Editing a nanobody against thymidylate kinase

The target is thymidylate kinase: MASKRGALIVLEGVDRAGKTTQCKKLVQALLQSGLPAEMMRFPDRSTTIGQLISAYLEKKSELEDHTVHLLFSANRWELVPVMKKKLEQGITLVVDRYAFSGVAFTSAKPGFSLDWCMKPDTGLPQPDLVMFLQLNPDEAALRGQFGAERYETSAFQKAVQEKFEQLMKDQTVNWKVGRSFALIHCGDGTKAIIYPTGLLF

The starting nanobody, numbered sequentially along its chain, is: DVQLQESGGGLVQAGGSLRLSCAASGSDVFGDDAGWWRQAPGKEREFVARIDDYRLTSLADSVKGRFTISIDSAENTLALQMNRLKPEDTAVYYCFAEDFGEYWGQGTQVTVSS

In silico complex, binder last:
């Protein structure tokens, strides 16, 4: 039948999660199955706001922490018209980081609450699925052909992980935890997307 | 097609410093994970440093406090500042970027004399 609204699929994760690779693989799998799909990434560094964010992240400029948080949110909002148009055209969007990253990173800083951090993103297009990616030990061995990455996760990165765990308690958001996914071609000619860890789509 | 080109290697005395640079030709591939790995003769290539899309950095324990990784998006370059070099830092250093695929440079030799 002519186009359903496309799905909004968000991939989130912390250090060594391989988010960009998994986003690319998911888009490729959707396209190979005959479903229109495109990748997006936040922050979008190609915009004026995105360039301010990039300068801050690269320590070329200093910005007050509330200002930074609001710029990240504004960067998402400026892309909403494009997102809504593509979804209405039946294009599935696979998004590498979304509001949840913005909230997790800012709320991990001293003096910021989850509630305050979430407010600026209220009203953004709601994801149909949010996948929090974890590094699969078996996949890590295959991808680490040259040797294991060995370093201690920083205190800040641990705090960010804890904030994601708090966000994942929100039952109004379709969270799934996974390491990778595959498209399974059913024997009756139908197609389904299956994530490695007990996922429903 | 994207190619990564390292520069800045060479011979240096122990305790000295070098700055490695990695330039990308073609598209901007430093928009996500990027880093440095090294390989000494007869050993596996080993992790040195990584920088992510939020510019958080991670360093191998053996180089923590001595090495610093950074990106300049405007110049499309990745850098590794190496201070207080030791003979065990002698290796071929490879830059790496992950953005729509995995890209590796050809490597640059760093030799630290005692």
């Amino acid at each position: 039948m002519a186009s359903k609204r496309g799905a909004l699929i968000v991939l989130e994760g912390v250090d060594r999660a391989g988010k960009t690779t998994q986003c690319k693989k998911l888009v490729q799998a959707l396209l190979q199955s005959g479903l229109p799909a495109e990748m997006m990434r936040f922050p979008d560094r190609s915009t004026t706001i995105g360039q301010l964010i990039s300068a801050y992240l690269e320590k070329k400029s200093e910005l007050e922490d509330h200002t930074v948080h609001l710029l990240f949110s504004a960067n998402r909002w400026e892309l909403v018209p494009v997102m809504k148009k593509k979804l209405e055209q039946g294009i599935t969007l696979v998004v590498d980081r979304y509001a949840f990253s913005g909230v997790a990173f800012t709320s991990a800083k001293p003096g910021f609450s989850l509630d305050w951090c979430m407010k600026p993103d209220t009203g953004l297009p709601q994801p149909d699925l949010v996948m929090f990616l974890q590094l699969n030990p078996d996949e890590a061995a295959l991808r680490g052909q040259f040797g294991a990455e060995r370093y201690e996760t920083s205190a800040f990165q641990k705090a960010v992980q804890e904030k994601f765990e708090q966000l994942m308690k929100d039952q109004t958001v379709n969270w799934k935890v996974g390491r990778s996914f595959a498209l399974i071609h059913c024997g009756d000619g139908t197609k389904a997307i299956i994530y490695p860890t007990g996922l429903l789509f | 097609d994207v190619q990564l080109q390292e520069s800045g290697g060479g011979l240096v005395q122990a305790g000295g410093s070098l700055r490695l640079s990695c330039a990308a030709s073609g598209s901007d591939v430093f928009g996500d994970d990027a880093g440095w790995w090294r390989q000494a003769p007869g050993k596996e290539r080993e992790f040195v440093a990584r920088i992510d899309d939020y510019r958080l950095t991670s360093l191998a324990d053996s180089v923590k406090g001595r090495f610093t990784i950074s990106i300049d998006s405007a110049e499309n370059t990745l850098a590794l500042q190496m201070n207080r070099l030791k003979p065990e830092d002698t290796a071929v250093y490879y830059c790496f970027a992950e953005d729509f695929g995995e890209y590796w440079g050809q490597g640059t030799q760093v030799t630290v004399s005692s």

Every structure and outcome here is a computed prediction, not a laboratory measurement.

1. For Asp33Ile, the predicted change in binding is an increase. Asp33, in CDR1, has no steady partner, whereas isoleucine rests against target Arg16, probably using the nonpolar stretch of that side chain. Binder Arg50 and Phe100 also gain packing against target Tyr151 and Thr20, respectively. The edit is kept.

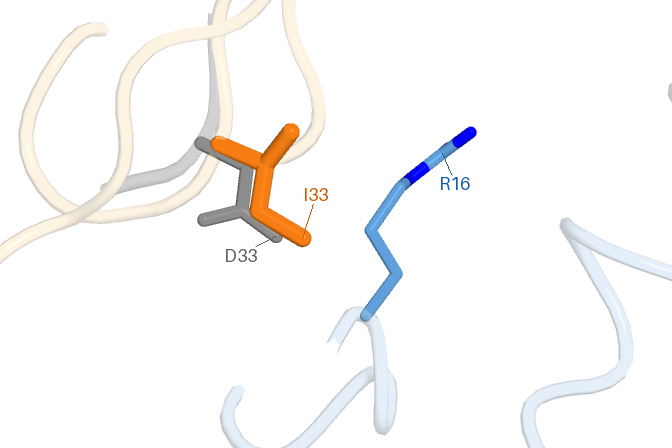
Asp33Ile beside target Arg16, with the old side chain gray, the new one orange and the target residue blue. Dashes in these pictures mark polar contacts in a single prediction; the text goes by what most predictions agree on, which may be fewer bonds.

2. Grafting Ile33Asn onto the best design so far loosens its predicted grip. Asparagine gives up the contact with target Arg16, and binder Trp37 and Phe100 lose some packing. This suggests that position 33 needs nonpolar surface, beyond simply being uncharged. Ile33 stays.

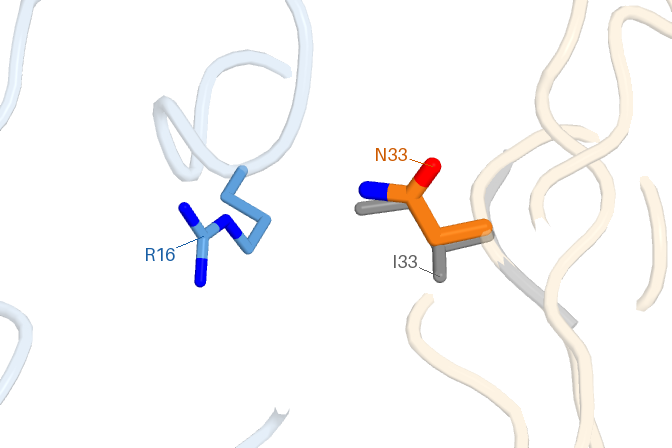
Ile33Asn beside target Arg16.

3. The computed effect of Asp28Gly+Phe30Leu on binding is a reduction. Neither CDR1 position holds the target steadily, before or after, and CDR2 actually gains polar interactions, so the contacts do not explain the result. Both edits are dropped.

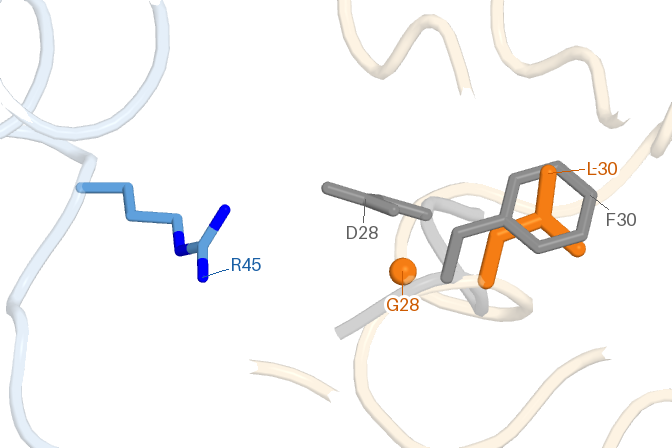
Asp28Gly+Phe30Leu, shown with target Arg45.

4. With Ile33Asp+Tyr54Phe, predicted binding deteriorates sharply. The variant has no reliable placement on the target. Reverting position 33 removes the side chain lying against target Arg16, while Tyr54, seated by CDR2 among target Phe72, Arg97 and Phe105, loses its hydroxyl. The two costs cannot be separated, and neither edit is kept.

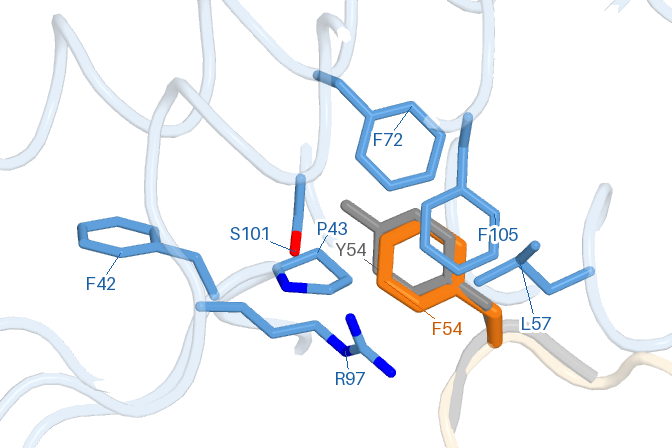
Tyr54Phe among target Phe72, Arg97, Ser101 and Phe105.

5. The Tyr54Ser+Phe100Tyr variant is expected to bind far less avidly than the best design so far. Serine removes the ring that meets target Phe72 and Phe105, and tyrosine adds a hydroxyl where CDR3 lies against target Thr20, Lys24 and Met39. Either could spoil the fit, but no dependable complex emerges to show how. The pair is discarded.

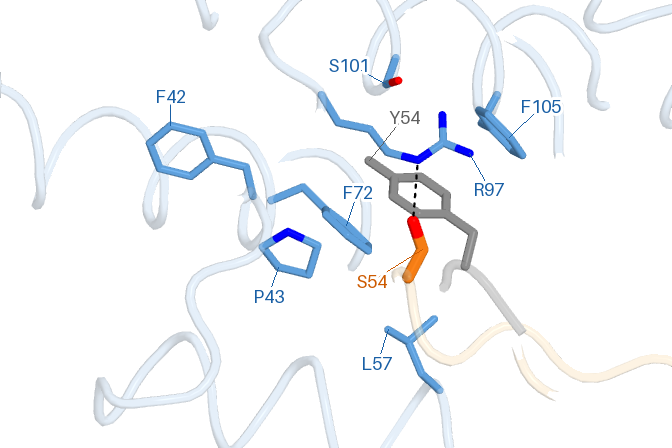
Tyr54Ser among target Pro43, Phe72, Arg97 and Phe105.

6. Adding Asp32Glu+Asp52Asn is predicted to make binding tighter. The longer Glu32 in CDR1 retains the hydrogen bond and packing with target Thr20, adds a bond to its backbone, and reaches target Lys19 for a salt bridge. In CDR2, Asp52 only grazes target Arg97, whereas Asn52 lies against target Asp15 and hydrogen-bonds to it, as suits an amide beside a carboxylate. Either edit may be responsible, and both carry forward.

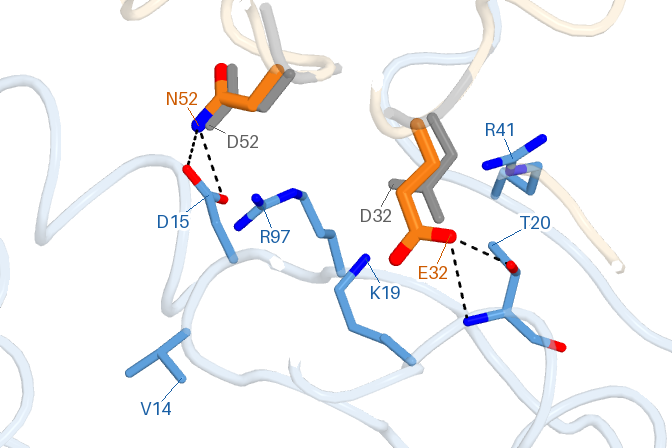
Asp32Glu+Asp52Asn with target Asp15, Lys19, Thr20 and Arg97.

7. For Asn52Asp+Tyr54Arg, the predicted change in binding is a large decrease. The binder's position becomes uncertain. Plausibly, Asp52 forfeits the hydrogen bond to target Asp15, while Arg54 brings positive charge into an aromatic site that already holds target Arg97. Asn52 and Tyr54 stay.

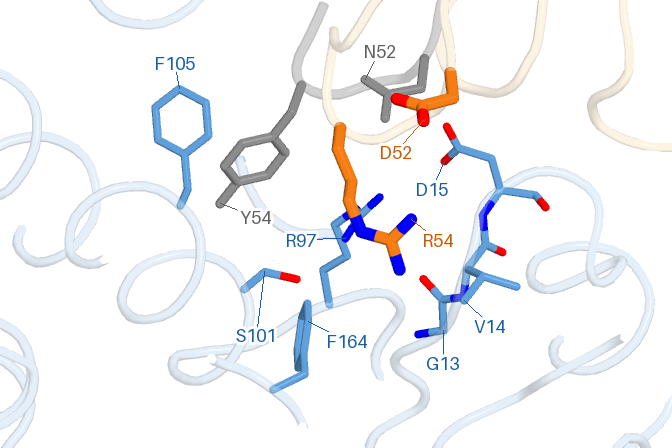
Asn52Asp+Tyr54Arg laid onto the earlier pose, with target Asp15, Arg97 and Phe105.

8. Putting Phe100His into the best design so far greatly loosens its modelled grip. Histidine still touches target Lys24 and hydrogen-bonds to it, but packing against target Thr20 and Met39 disappears, and the backbone hydrogen bond shifts from target Thr20 to Thr21. The smaller, polar ring apparently cannot replace phenylalanine's hydrophobic coverage, so Phe100 stays.

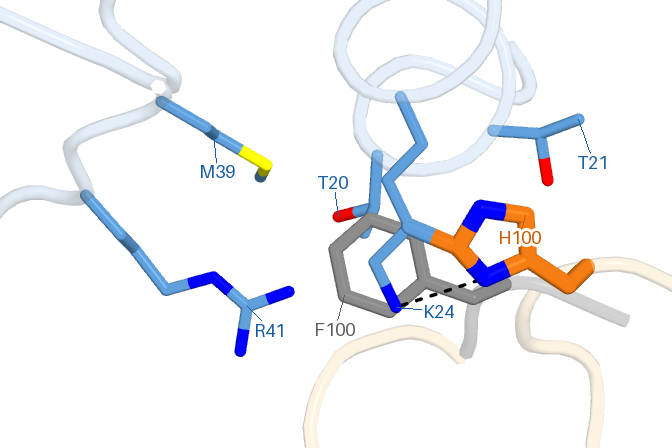
Phe100His with target Thr20, Thr21, Lys24 and Met39.

9. The computed effect of Arg55Trp+Asp99Tyr on binding is a steep reduction. Bulky aromatics replace two salt-bridging residues: Arg55 in CDR2 pairs with target Glu58, and Asp99 in CDR3 with target Arg41. Without a trustworthy complex, crowding and lost charge pairing both remain possible causes. Neither edit is kept.

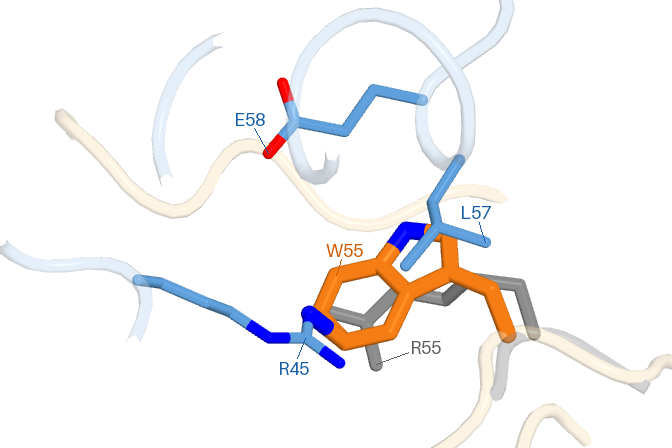
Arg55Trp with target Arg45, Leu57 and Glu58.

10. With Asn52His+Phe100Met, predicted binding deteriorates badly. No clear binding arrangement results. Histidine may fit poorly where Asn52 meets target Asp15, and flexible methionine may not reproduce the flat ring against target Thr20, Lys24 and Met39. Both edits are set aside.

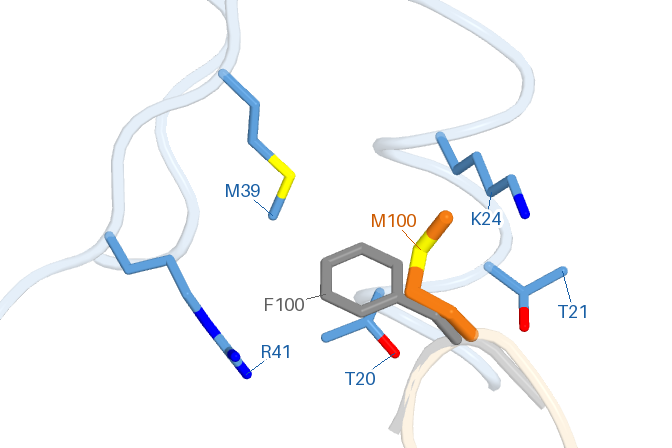
Phe100Met laid onto the earlier pose, with target Thr20, Lys24 and Met39.

11. The Gly31Leu+Ser58Asn variant is expected to bind much less avidly than the best design so far. Gly31 in CDR1 bonds through its backbone to target Arg41, an approach that leucine might obstruct. Ser58 in CDR2 sits against target Tyr151 and hydrogen-bonds to target Gln157, where asparagine may be too large. The variant cannot be placed reliably enough to check either idea, and it is dropped.

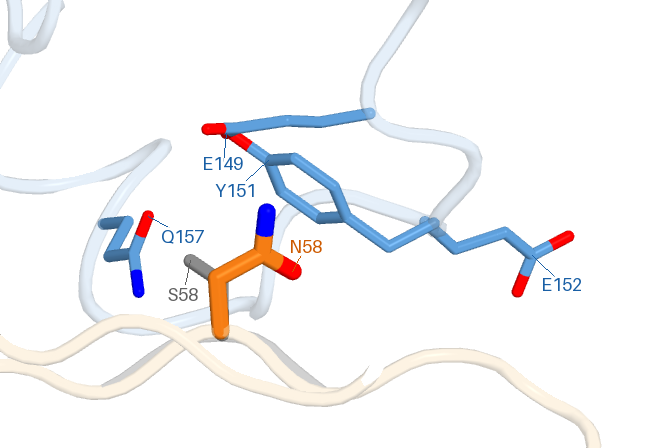
Ser58Asn laid onto the earlier pose, with target Tyr151 and Gln157.

12. Adding Arg55Glu is predicted to make binding far weaker. Arg55 lies against target Leu57 and pairs with target Glu58, though it is also near the like-charged target Arg45. The variant yields no convincing complex. A likely cause is repulsion from target Glu58, which already has binder Asp72 close by. The edit is rejected.

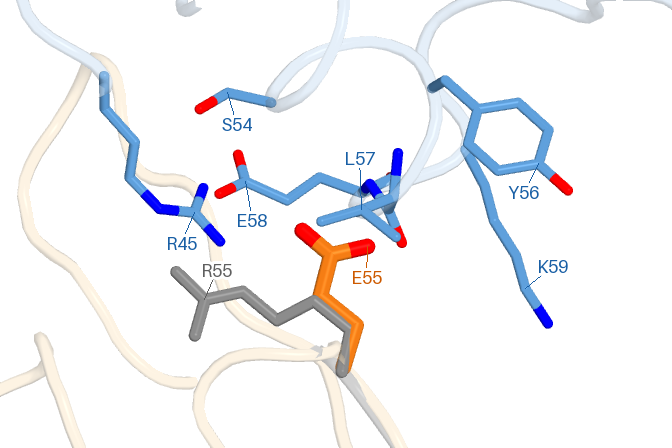
Arg55Glu laid onto the earlier pose, with target Arg45, Leu57 and Glu58.

13. For Gly31Pro+Gly101Phe, the predicted change in binding is a large drop. Proline restricts the backbone that bonds to target Arg41, and phenylalanine adds bulk where CDR3 just brushes target Thr21. Either loop may need glycine's freedom, but the modelled complex is too uncertain to say. Both glycines stay.

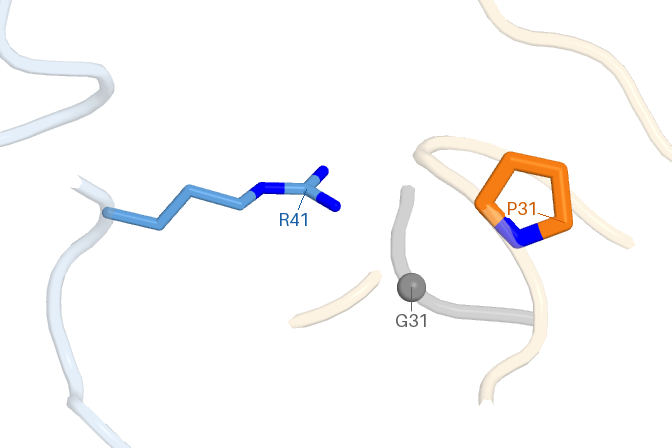
Gly31Pro laid onto the earlier pose, with target Arg41.

14. Grafting Ser58Asp+Glu102Ser onto the best design so far severely loosens its predicted grip. Asp58 preserves the contacts with target Tyr151 and Gln157 but brings negative charge near target Asp15. In CDR3, Ser102 abandons a salt bridge to target Arg16. Binder Arg50 and Glu98 also lose their bridges to target Asp15 and Arg16, respectively, suggesting that the pair disrupts a wider charge network. Neither edit is kept.

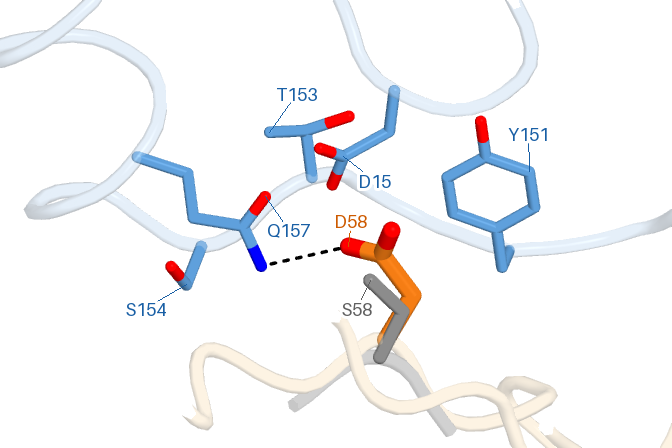
Ser58Asp with target Asp15, Tyr151 and Gln157.

15. With Asp28Ser+Arg55Ala, predicted binding improves. Position 28 has no steady partner either way. Ala55 still touches target Leu57, shedding both the salt bridge to target Glu58 and the repulsion from target Arg45, while framework Trp37 gains contact with target Gly144. The bridge is evidently dispensable, and relief of repulsion may help, although neither edit is tested alone. Both are kept.

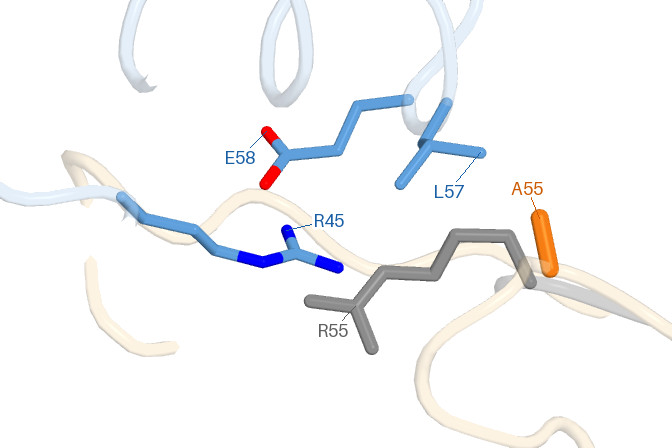
Arg55Ala with target Arg45, Leu57 and Glu58.

The best design overall carries Asp28Ser+Asp32Glu+Asp33Ile+Asp52Asn+Arg55Ala. Its interface is modelled with confidence, and it is predicted to bind far better than the starting nanobody.

Its sequence is: DVQLQESGGGLVQAGGSLRLSCAASGSSVFGEIAGWWRQAPGKEREFVARINDYALTSLADSVKGRFTISIDSAENTLALQMNRLKPEDTAVYYCFAEDFGEYWGQGTQVTVSS

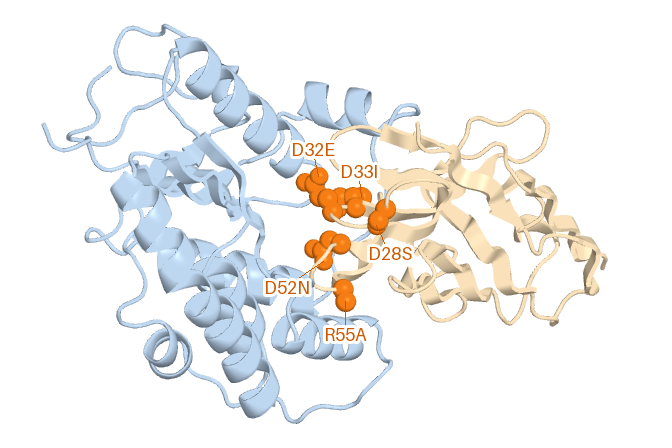
The final complex, with the target pale blue, the binder pale orange and side chains that differ from the start as orange spheres.

Around target Asp15 to Lys24, the predictions favor hydrophobic packing amid complementary polar groups. The clearest evidence supports nonpolar Ile33 and Phe100 on the binder. Glu32, reaching target Lys19, and Asn52, bonding to target Asp15, are favored as a pair, while binder Arg50 and Glu98 match the charges of target Asp15 and Arg16.

Elsewhere, the favored binder holds aromatic Tyr54 against target Phe72 and Phe105, with small, neutral residues at 55 and 58, glycine at 31 and 101, and an acid at 99, though these preferences rest largely on paired edits. Its framework aromatics Trp37, Phe47 and Trp104, never varied, cover the target stretch from Gly144 to Tyr151. The predictions argue against polar replacements at 33 or 100, an acid at 55 and, less certainly, acids near target Asp15 or bulk in place of those loop glycines.